# Nanobody against a Caudoviricetes coil-containing protein: what each substitution does at the interface

The residue to notice first on this target is a glycine in the middle of a strand. It has no side chain, so a binder can lie close against it, and its neighbours are very different from one another: a leucine and an arginine on one side, a histidine and a serine on the other. The target is a coil-containing protein from an unclassified member of the Caudoviricetes, the tailed phages, and the sequence may be just one domain of it. The binder is a nanobody. Structures and binding effects alike are computed from modelled interfaces; no experiment stands behind any of them.

Target: MSKDYKITTNIPHFNLTRFSGGISKGVCLNITKYVSYYESHGLRLTYKEVLQLKESMINFLRNNKGSEEACYQLEKGFTLETKHVKTLITDLHIYLNDPIHK

Starting nanobody: EVQLAESGGGLVEPGGSLRLSCAASGRIAGIYRMGWGRQAPGKQRELVATITSDGDIEYVDSVKGRFTISRDNAKNTVYLQMNSLKPEDTAVYYCNATRFLSVRSFSQSWGQGTQVTVSS

The predicted pose of the binder on its target:
Amino acid sequence: MSKDYKITTNIPHFNLTRFSGGISKGVCLNITKYVSYYESHGLRLTYKEVLQLKESMINFLRNNKGSEEACYQLEKGFTLETKHVKTLITDLHIYLNDPIHK
Amino acid sequence: EVQLAESGGGLVEPGGSLRLSCAASGRIAGIYRMGWGRQAPGKQRELVATITSDGDIEYVDSVKGRFTISRDNAKNTVYLQMNSLKPEDTAVYYCNATRFLSVRSFSQSWGQGTQVTVSS
């Protein structure tokens, strides 16, 4: 049985949920963006995929040299402004260091 | 996009029963999880019962033993049988569906809601 645990984030309209069980083996992270009260889009990521995402976002910031106009694409139709990329990197760092992964 | 049509809400006395139905239409391919959430006045919407296409069922503790979720995969319809209703169950009940878009991406849709009022 999968179980969802909410993780606090300051990114507007985003929800981060940690869970284990269900279809996915091991602990996974859901990153969800609410596009309206009736619709949301999400990504379900393994630990390895979260690590890869964090590194990709760090490279994005490096390659764009602090441009606030650039947007990072998490998935097709699922983008983040640069200021929220910085915030998400912090949230993912905390997630990746959670003792639940040991 | 998925359209979700709820029915079966109403006014009932404490201890009574109601059966909610929700039919999914439109882009129904890839729907894996269906369920029900509820939103009481002044509170955030919470999921209360879910069922997957494989038959995996989850309930929140406050409804276990009183609510039963079931699903007709052929009709893309989910049902919520609500027994032993209490005033604290009063809320707008929303149907929910989760559709897989790819290996790791998904979308969730909610219906317009149906009112359940438990009052003497």
């Amino acid at each position: 049985m999968s179980k969802d645990y909410k993780i606090t984030t300051n990114i507007p309209h985003f929800n981060l949920t940690r869970f284990s069980g269900g279809i996915s083996k091991g602990v996974c992270l859901n990153i969800t963006k609410y596009v309206s009260y009736y619709e949301s889009h999400g990504l379900r990521l393994t630990y390895k995929e979260v690590l890869q995402l964090k590194e990709s976002m760090i490279n994005f910031l490096r390659n764009n040299k602090g441009s606030e106009e650039a947007c990072y694409q998490l998935e097709k139709g699922f983008t983040l402004e640069t200021k929220h990329v910085k915030t998400l990197i912090t949230d993912l760092h905390i997630y990746l260091n959670d003792p639940i992964h040991k | 996009e998925v359209q979700l049509a709820e029915s079966g809400g109403g006014l009932v006395e404490p201890g009574g029963s109601l059966r909610l139905s929700c039919a999914a239409s439109g882009r129904i391919a890839g729907i894996y999880r269906m369920g029900w959430g509820r939103q009481a006045p002044g509170k955030q919407r919470e999921l209360v019962a879910t069922i997957t296409s494989d038959g995996d069922i989850e309930y929140v503790d406050s409804v276990k033993g009183r609510f039963t979720i079931s699903r007709d995969n052929a009709k893309n319809t989910v049902y919520l049988q609500m027994n032993s209703l209490k005033p604290e169950d009063t809320a707008v009940y929303y149907c929910n569906a989760t559709r897989f878009l790819s290996v790791r991406s998904f979308s969730q849709s909610w219906g317009q809601g149906t009112q359940v009022t438990v009052s003497s």

Numbering is sequential along each chain, so the nanobody positions are not Kabat or IMGT numbers.

The glycine is the target's Gly42. In the starting model, the nanobody's CDR3 runs along this strand, with backbone hydrogen bonds from Arg104 to the target's Arg44, Phe106 to Gly42 and Gln108 to Ser40. The Phe106 side chain covers Asn30, Gly42 and Leu43. Arg104 also forms salt bridges with Glu49 and Glu75. Framework residues Gln39, Arg45 and Tyr94 gather around the target's Tyr37, and CDR2 adds Glu58 against Met1.

Each step below is compared with the parent, meaning the best design so far.

## Q108R

For binding to the target, Q108R is predicted to be inconsequential, so the starting design stays the parent. Position 108 is in CDR3, opposite the target's Ser40. Gln108 bonds to Ser40 through both its backbone and its side chain. Arg108 keeps the backbone bond and loses the side-chain one. The shared backbone bond probably matters more here than the side chain's extra contact.

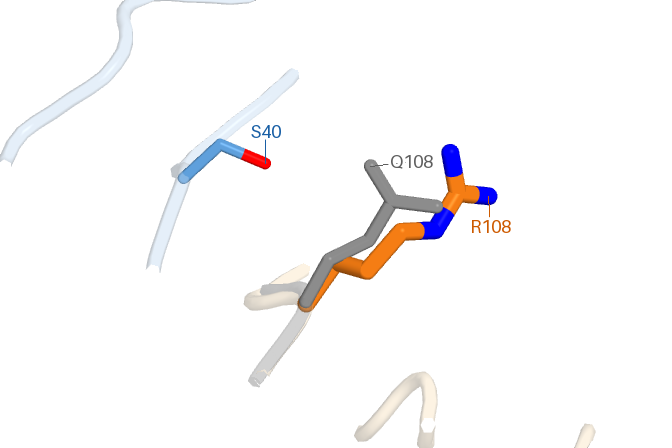
Close-up of Q108R with the target's Ser40; the old side chain is gray, the new one orange and the target blue. These views use one predicted model apiece and draw its polar contacts as dashes; only those that persist from model to model count as bonds in the text.

## D56L/S109D

The D56L/S109D variant, set against the parent, is predicted to be an equivalent binder of the target, and it is not carried forward. Asp56, in CDR2, has no steady contact with the target in this parent, and neither does Leu56. At the end of CDR3, Ser109 hydrogen-bonds to the target's Glu39, while Asp109 only grazes Tyr38 and Glu39. The nanobody's Glu1 also ends up near Glu39, acid beside acid. Phe106 gains contact with Arg44, which may offset some of that, though the pair can't be separated here.

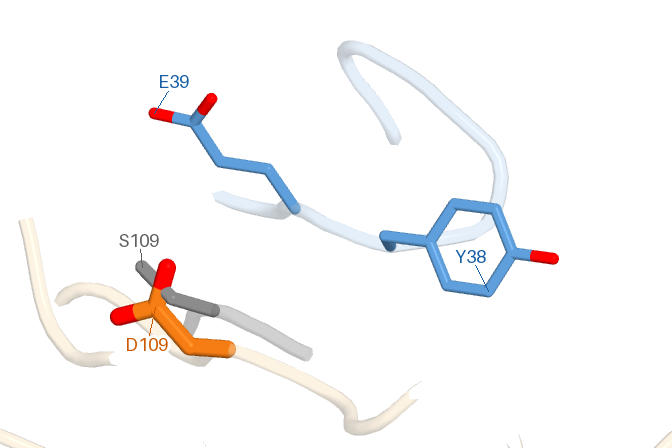
Close-up of S109D with the target's Tyr38 and Glu39.

## F100D/F106S

F100D/F106S makes binding stronger, according to the prediction, and this double variant becomes the new parent. Both positions are in CDR3. Phe100 barely reaches the target's Arg44, and Asp100 has no steady contact in the new model. Ser106 keeps the backbone bond to Gly42 but gives up Phe106's packing on Asn30, Gly42 and Leu43.

The nanobody also shifts on the target. Gln44 now bonds to the backbone of Phe14 and Arg45's backbone to Tyr34, while the Gln39 and Arg45 contacts with Tyr37 disappear. The new placement may account for the gain, but the contacts don't show which substitution is responsible.

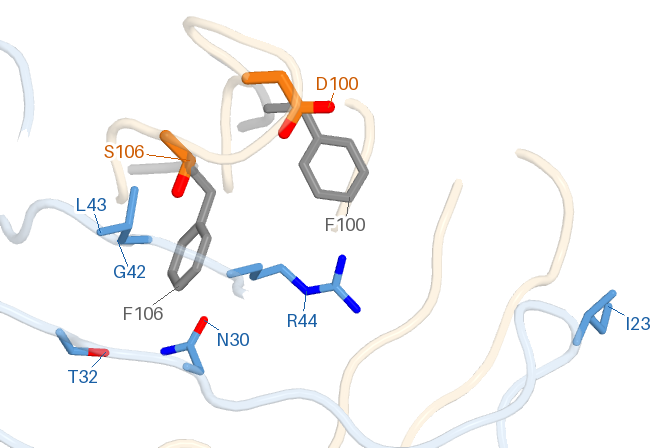
Close-up of F106S and F100D with the target's Ile23, Asn30, Thr32, Gly42, Leu43 and Arg44.

## E58R

The short version for E58R: likely worse binding, so the parent is unchanged. In this parent, CDR2's Glu58 packs on the target's Phe19 and forms a salt bridge with Arg44. Arg58 has only a marginal contact with Gly22. The nanobody shifts again, regaining the Gln39 bond to Tyr37 but losing Gln44's bond to Phe14 and Arg45's contacts with Tyr34. The likely problem is charge: an acid that paired with the target's arginine has been replaced by another base.

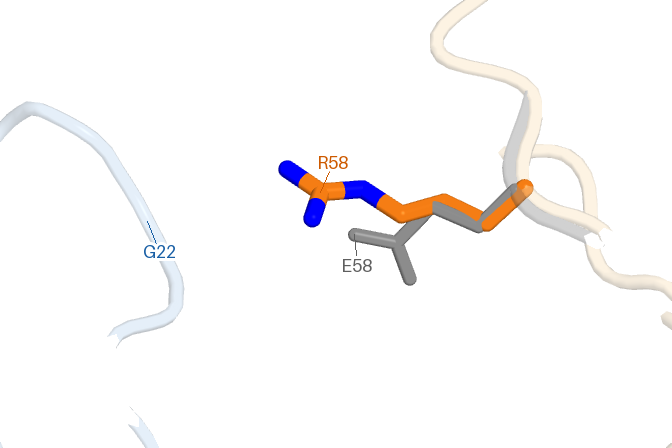
Close-up of E58R with the target's Gly22, the old binder laid onto the new pose.

## T98D/S106F/Q108R

Predicted consequence of T98D/S106F/Q108R: strengthened binding, by a large margin. The triple variant is the new parent. All three positions are in CDR3. Thr98 has no steady contact, and Asp98 lightly touches the target's Arg44. Phe106 is back, now covering Asn30, Thr32, Gly42, Leu43 and Arg44 while keeping its backbone bond to Gly42. Arg108 again keeps only the backbone bond to Ser40.

The nanobody moves once more. Tyr32 in CDR1 gains contacts with Gly21 and Gly22, and the Gln44 and Arg45 contacts with Phe14 and Tyr34 are lost. The broad aromatic contact at 106 is the most visible gain and a plausible contributor, but the three substitutions arrived together.

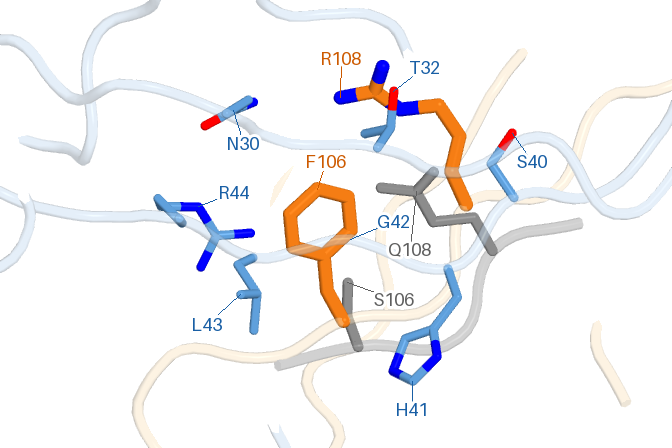
Close-up of S106F and Q108R with the target's Asn30, Thr32, Ser40, His41, Gly42, Leu43 and Arg44.

## S107I

For binding to the target, S107I is predicted to be beneficial, and it joins the parent. In CDR3, Ser107 hydrogen-bonds to the target's Glu39; Ile107 packs against that residue instead. Gln44 gains a bond to Lys6, while Tyr32 loses its packing on Gly21 and its bond to Gly22, and Asp54 loses its bond to the backbone of Ile23. With several contacts lost and few gained, the list doesn't explain the improvement well. Ile107's larger nonpolar surface may help.

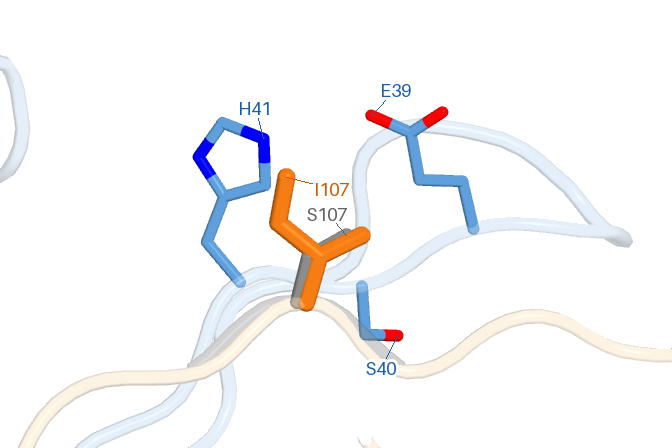
Close-up of S107I with the target's Glu39, Ser40 and His41.

## Y32I/D100F/F106L

The Y32I/D100F/F106L variant, set against the parent, is predicted to be a far weaker binder of the target, and the parent stays. Before the change, Tyr32 lightly touches Gly21, Gly22 and Ile23, Asp100 forms a salt bridge with Arg44, and Phe106 covers Thr32, Gly42, Leu43 and Arg44. Afterwards the model can't place the nanobody reliably, so no new contacts can be described. Losing the acid opposite Arg44 along with two aromatic rings is a reasonable suspect, but only as a group.

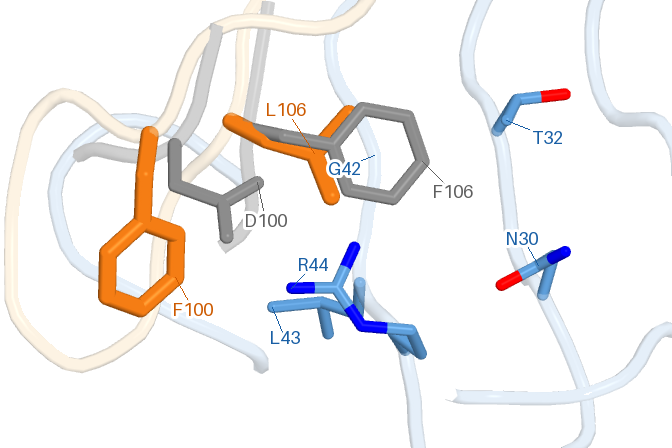
Close-up of F106L and D100F with the target's Asn30, Thr32, Gly42, Leu43 and Arg44, the variant laid onto the earlier design's pose.

## S105I

S105I makes binding weaker, by prediction, and is dropped. Ser105 in CDR3 sits lightly against the target's Gly42, Leu43 and Glu75. Ile105 packs more firmly on Glu75, and Arg108 gains packing on Ser40. Over at CDR2, however, Glu58 loses its contacts with Met1 and Ser20, and Tyr59 loses its backbone bond to Met1. The bulkier side chain may be costing more at CDR2 than it earns locally.

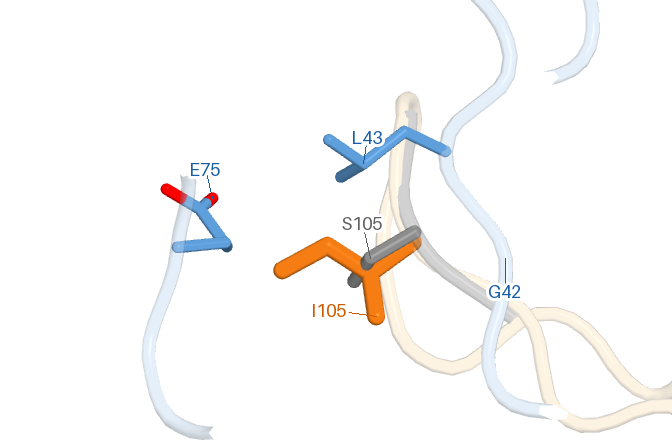
Close-up of S105I with the target's Gly42, Leu43 and Glu75.

## Y59F/R108L

The short version for Y59F/R108L: likely no change in binding, and the parent remains. In CDR2, Tyr59 and Phe59 make the same backbone bond to the target's Met1. In CDR3, Leu108 keeps Arg108's backbone bond to Ser40 and adds packing on it. Asp98 also gains a salt bridge with Arg44. As with Q108R, the constant feature at 108 is the backbone bond, which probably explains the tolerance.

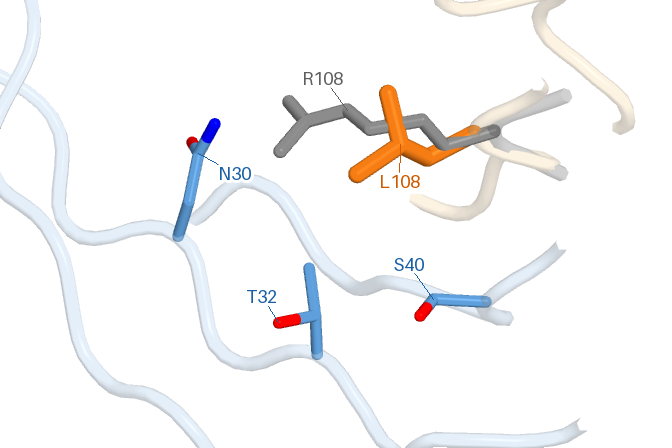
Close-up of R108L with the target's Asn30, Thr32 and Ser40.

## Y32F

Predicted consequence of Y32F: strengthened binding, and Phe32 is carried forward. Tyr32 in CDR1 has only light contact with the target's Gly21, Gly22 and Ile23, whereas Phe32 packs on Arg44. Nearby, Arg33 gains a hydrogen bond to Asn30, and Thr52 and Asp54 gain packing on Gly22; Gln44 loses its bond to Lys6. The substitution removes only a hydroxyl, so the likely benefit is a ring that rests against the arginine side chain.

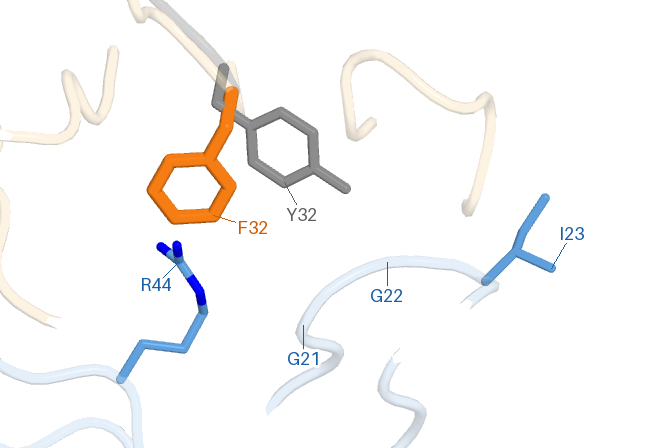
Close-up of Y32F with the target's Gly21, Gly22, Ile23 and Arg44.

## D54L/F106W

For binding to the target, D54L/F106W is predicted to be very harmful, and the parent stands. Asp54 in CDR2 packs on the target's Gly22 and Ile23 and bonds to the backbone of Ile23; Leu54 has no steady contact. Trp106 keeps the backbone bond to Gly42 and packs on Asn30, Gly42 and Arg44, but loses Thr32 and Leu43. The nanobody shifts, and Phe32 and Arg33 lose contacts with Arg44, Phe19 and Ser20. Leucine can't replace aspartate's polar bond, which probably contributes, though the share due to Trp106 is unknown.

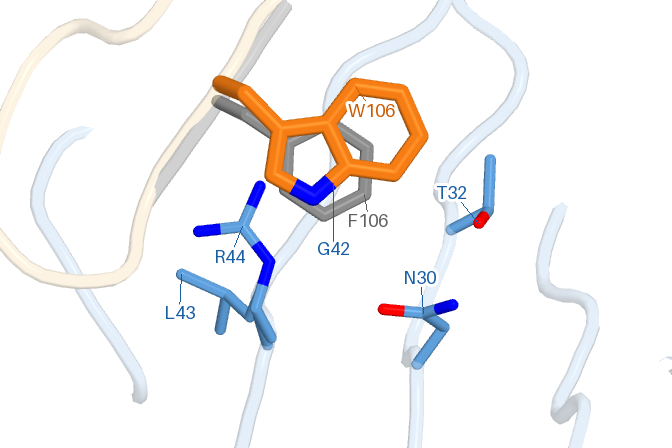
Close-up of F106W with the target's Asn30, Thr32, Gly42, Leu43 and Arg44.

## D54Y/F106L

The D54Y/F106L variant, set against the parent, is predicted to be a far weaker binder of the target and is not kept. Tyr54, in place of Asp54, has no steady contact. Leu106 keeps the backbone bond to Gly42 but packs only on Arg44, losing Thr32, Gly42 and Leu43. The nanobody shifts, with the same losses at Phe32 and Arg33 as in the previous step; Arg104 gains packing on Leu43. Leucine's smaller, non-aromatic side chain probably covers this patch less well, but position 54 changed too.

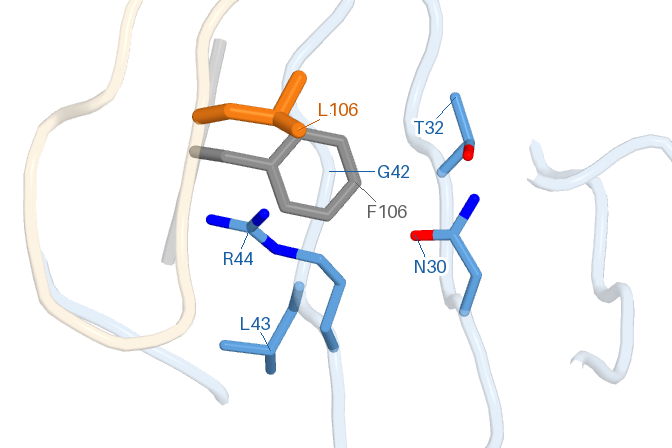
Close-up of F106L with the target's Asn30, Thr32, Gly42, Leu43 and Arg44.

## R104T

R104T makes binding no different, the prediction says, so Arg104 stays in the parent. Both residues make the backbone bond to the target's Arg44 and pack on Leu45. The salt bridges Arg104 had with Glu49 and Glu75 in the starting model are already absent from this parent, so threonine probably has little charge pairing to lose. Val103's backbone gains a bond to Lys25.

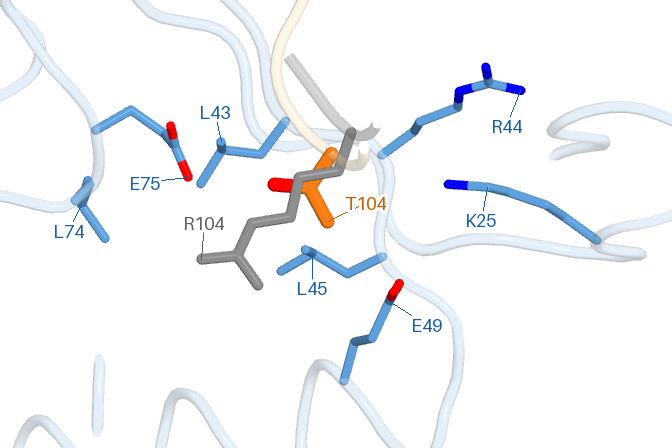
Close-up of R104T with the target's Lys25, Leu43, Arg44, Leu45, Glu49, Leu74 and Glu75.

## D56Y

The short version for D56Y: likely no change in binding, and the parent is kept. In this parent, Asp56 hydrogen-bonds to the target's Ser20; Tyr56 packs on it instead. Val103's backbone gains a bond to Lys25 and Ser105 loses its packing on Glu75. One modest contact seems to have been exchanged for another.

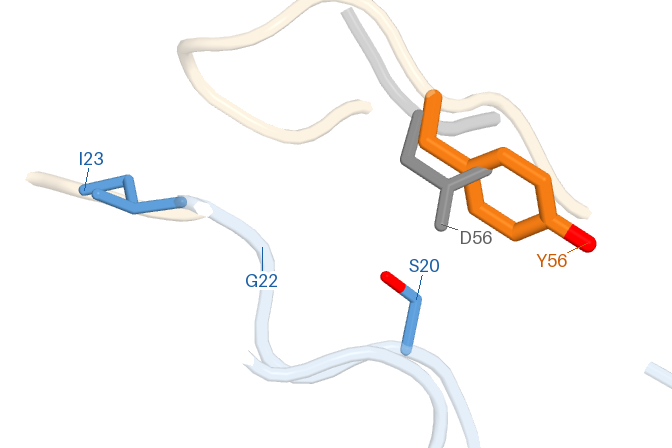
Close-up of D56Y with the target's Ser20, Gly22 and Ile23.

## E58D

Predicted consequence of E58D: preserved binding, with the parent unchanged. Glu58 packs on the target's Met1, Phe19 and Ser20. Asp58 still packs on Met1 and Phe19, and bonds to the backbone of Ser20. The acid is retained and its surroundings barely change, which fits the flat result.

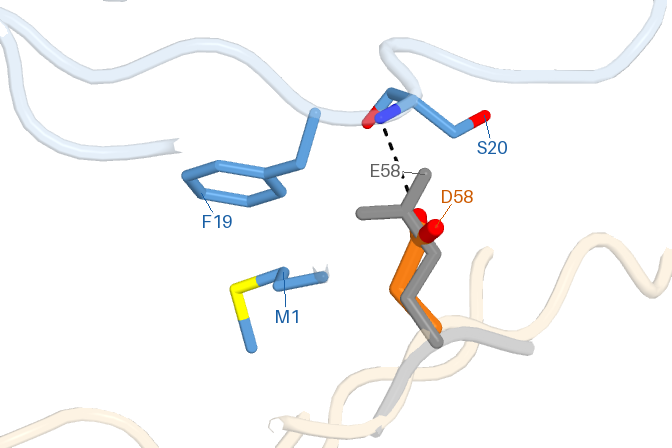
Close-up of E58D with the target's Met1, Phe19 and Ser20.

## F32Y/E58W

For binding to the target, F32Y/E58W is predicted to be harmful, and the parent is retained. Tyr32 leaves Arg44, packing on Gly21 and Lys25 and bonding to the backbone of Gly21. Trp58 packs on Asp4 and Phe19 but loses Met1 and Ser20. Arg33's bond to Asn30 disappears, as do the Gln39 and Arg45 contacts with Tyr37, although Arg45 and Trp110 gain packing on Tyr34. Losing the ring against Arg44 and the acid at 58 may both contribute; this pair can't divide the blame.

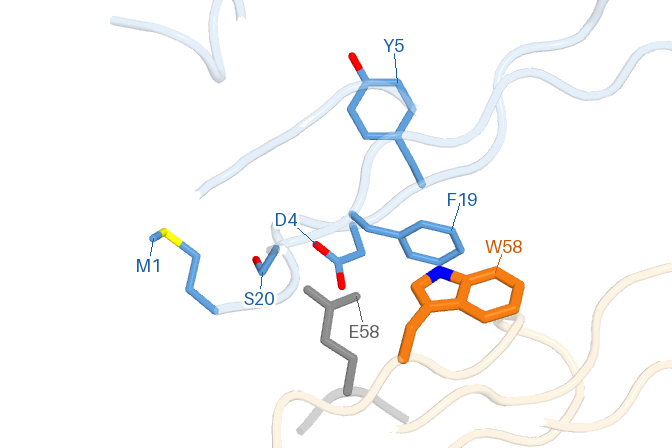
Close-up of E58W with the target's Met1, Asp4, Tyr5, Phe19 and Ser20.

## The best design, and what this target wants

The best design is the parent from the Y32F step. It differs from the start by Y32F, T98D, F100D, S107I and Q108R, and is predicted to bind far more strongly.

Final nanobody: EVQLAESGGGLVEPGGSLRLSCAASGRIAGIFRMGWGRQAPGKQRELVATITSDGDIEYVDSVKGRFTISRDNAKNTVYLQMNSLKPEDTAVYYCNADRDLSVRSFIRSWGQGTQVTVSS

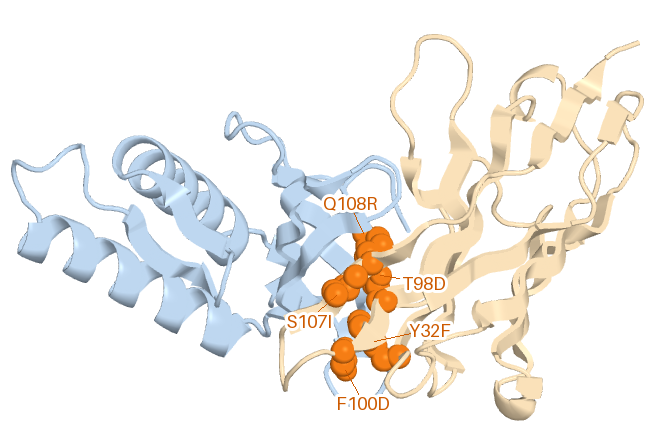
The whole final complex, with the target pale blue, the binder pale orange and the side chains that differ from the start shown as orange spheres.

The predictions favor a CDR3 that pairs by backbone with the target's 40–44 strand and places a phenylalanine at 106 over Thr32, Gly42, Leu43 and Arg44. Leucine and tryptophan there appear only in much weaker combinations, while serine appears in one that improved on the start, so the preference is strong but not isolated.

Arg44 favors a phenylalanine at 32 and acidic residues nearby. Asp100 pairs with it in the final model, though its own contribution was never separated. At 58, keep an acid: aspartate does as well as glutamate, arginine is worse, and tryptophan is worse alongside F32Y. Asp54 is best left alone, since both replacements lose its contacts at Gly22 and Ile23, though always with a change at 106.

Isoleucine is favored at 107 but not at 105, where small serine does better. Positions 56, 104 and 108 look tolerant, the last two while their backbone bonds persist. Avoid placing a base at 58, adding bulk at 105, or disturbing 54 and 106 together.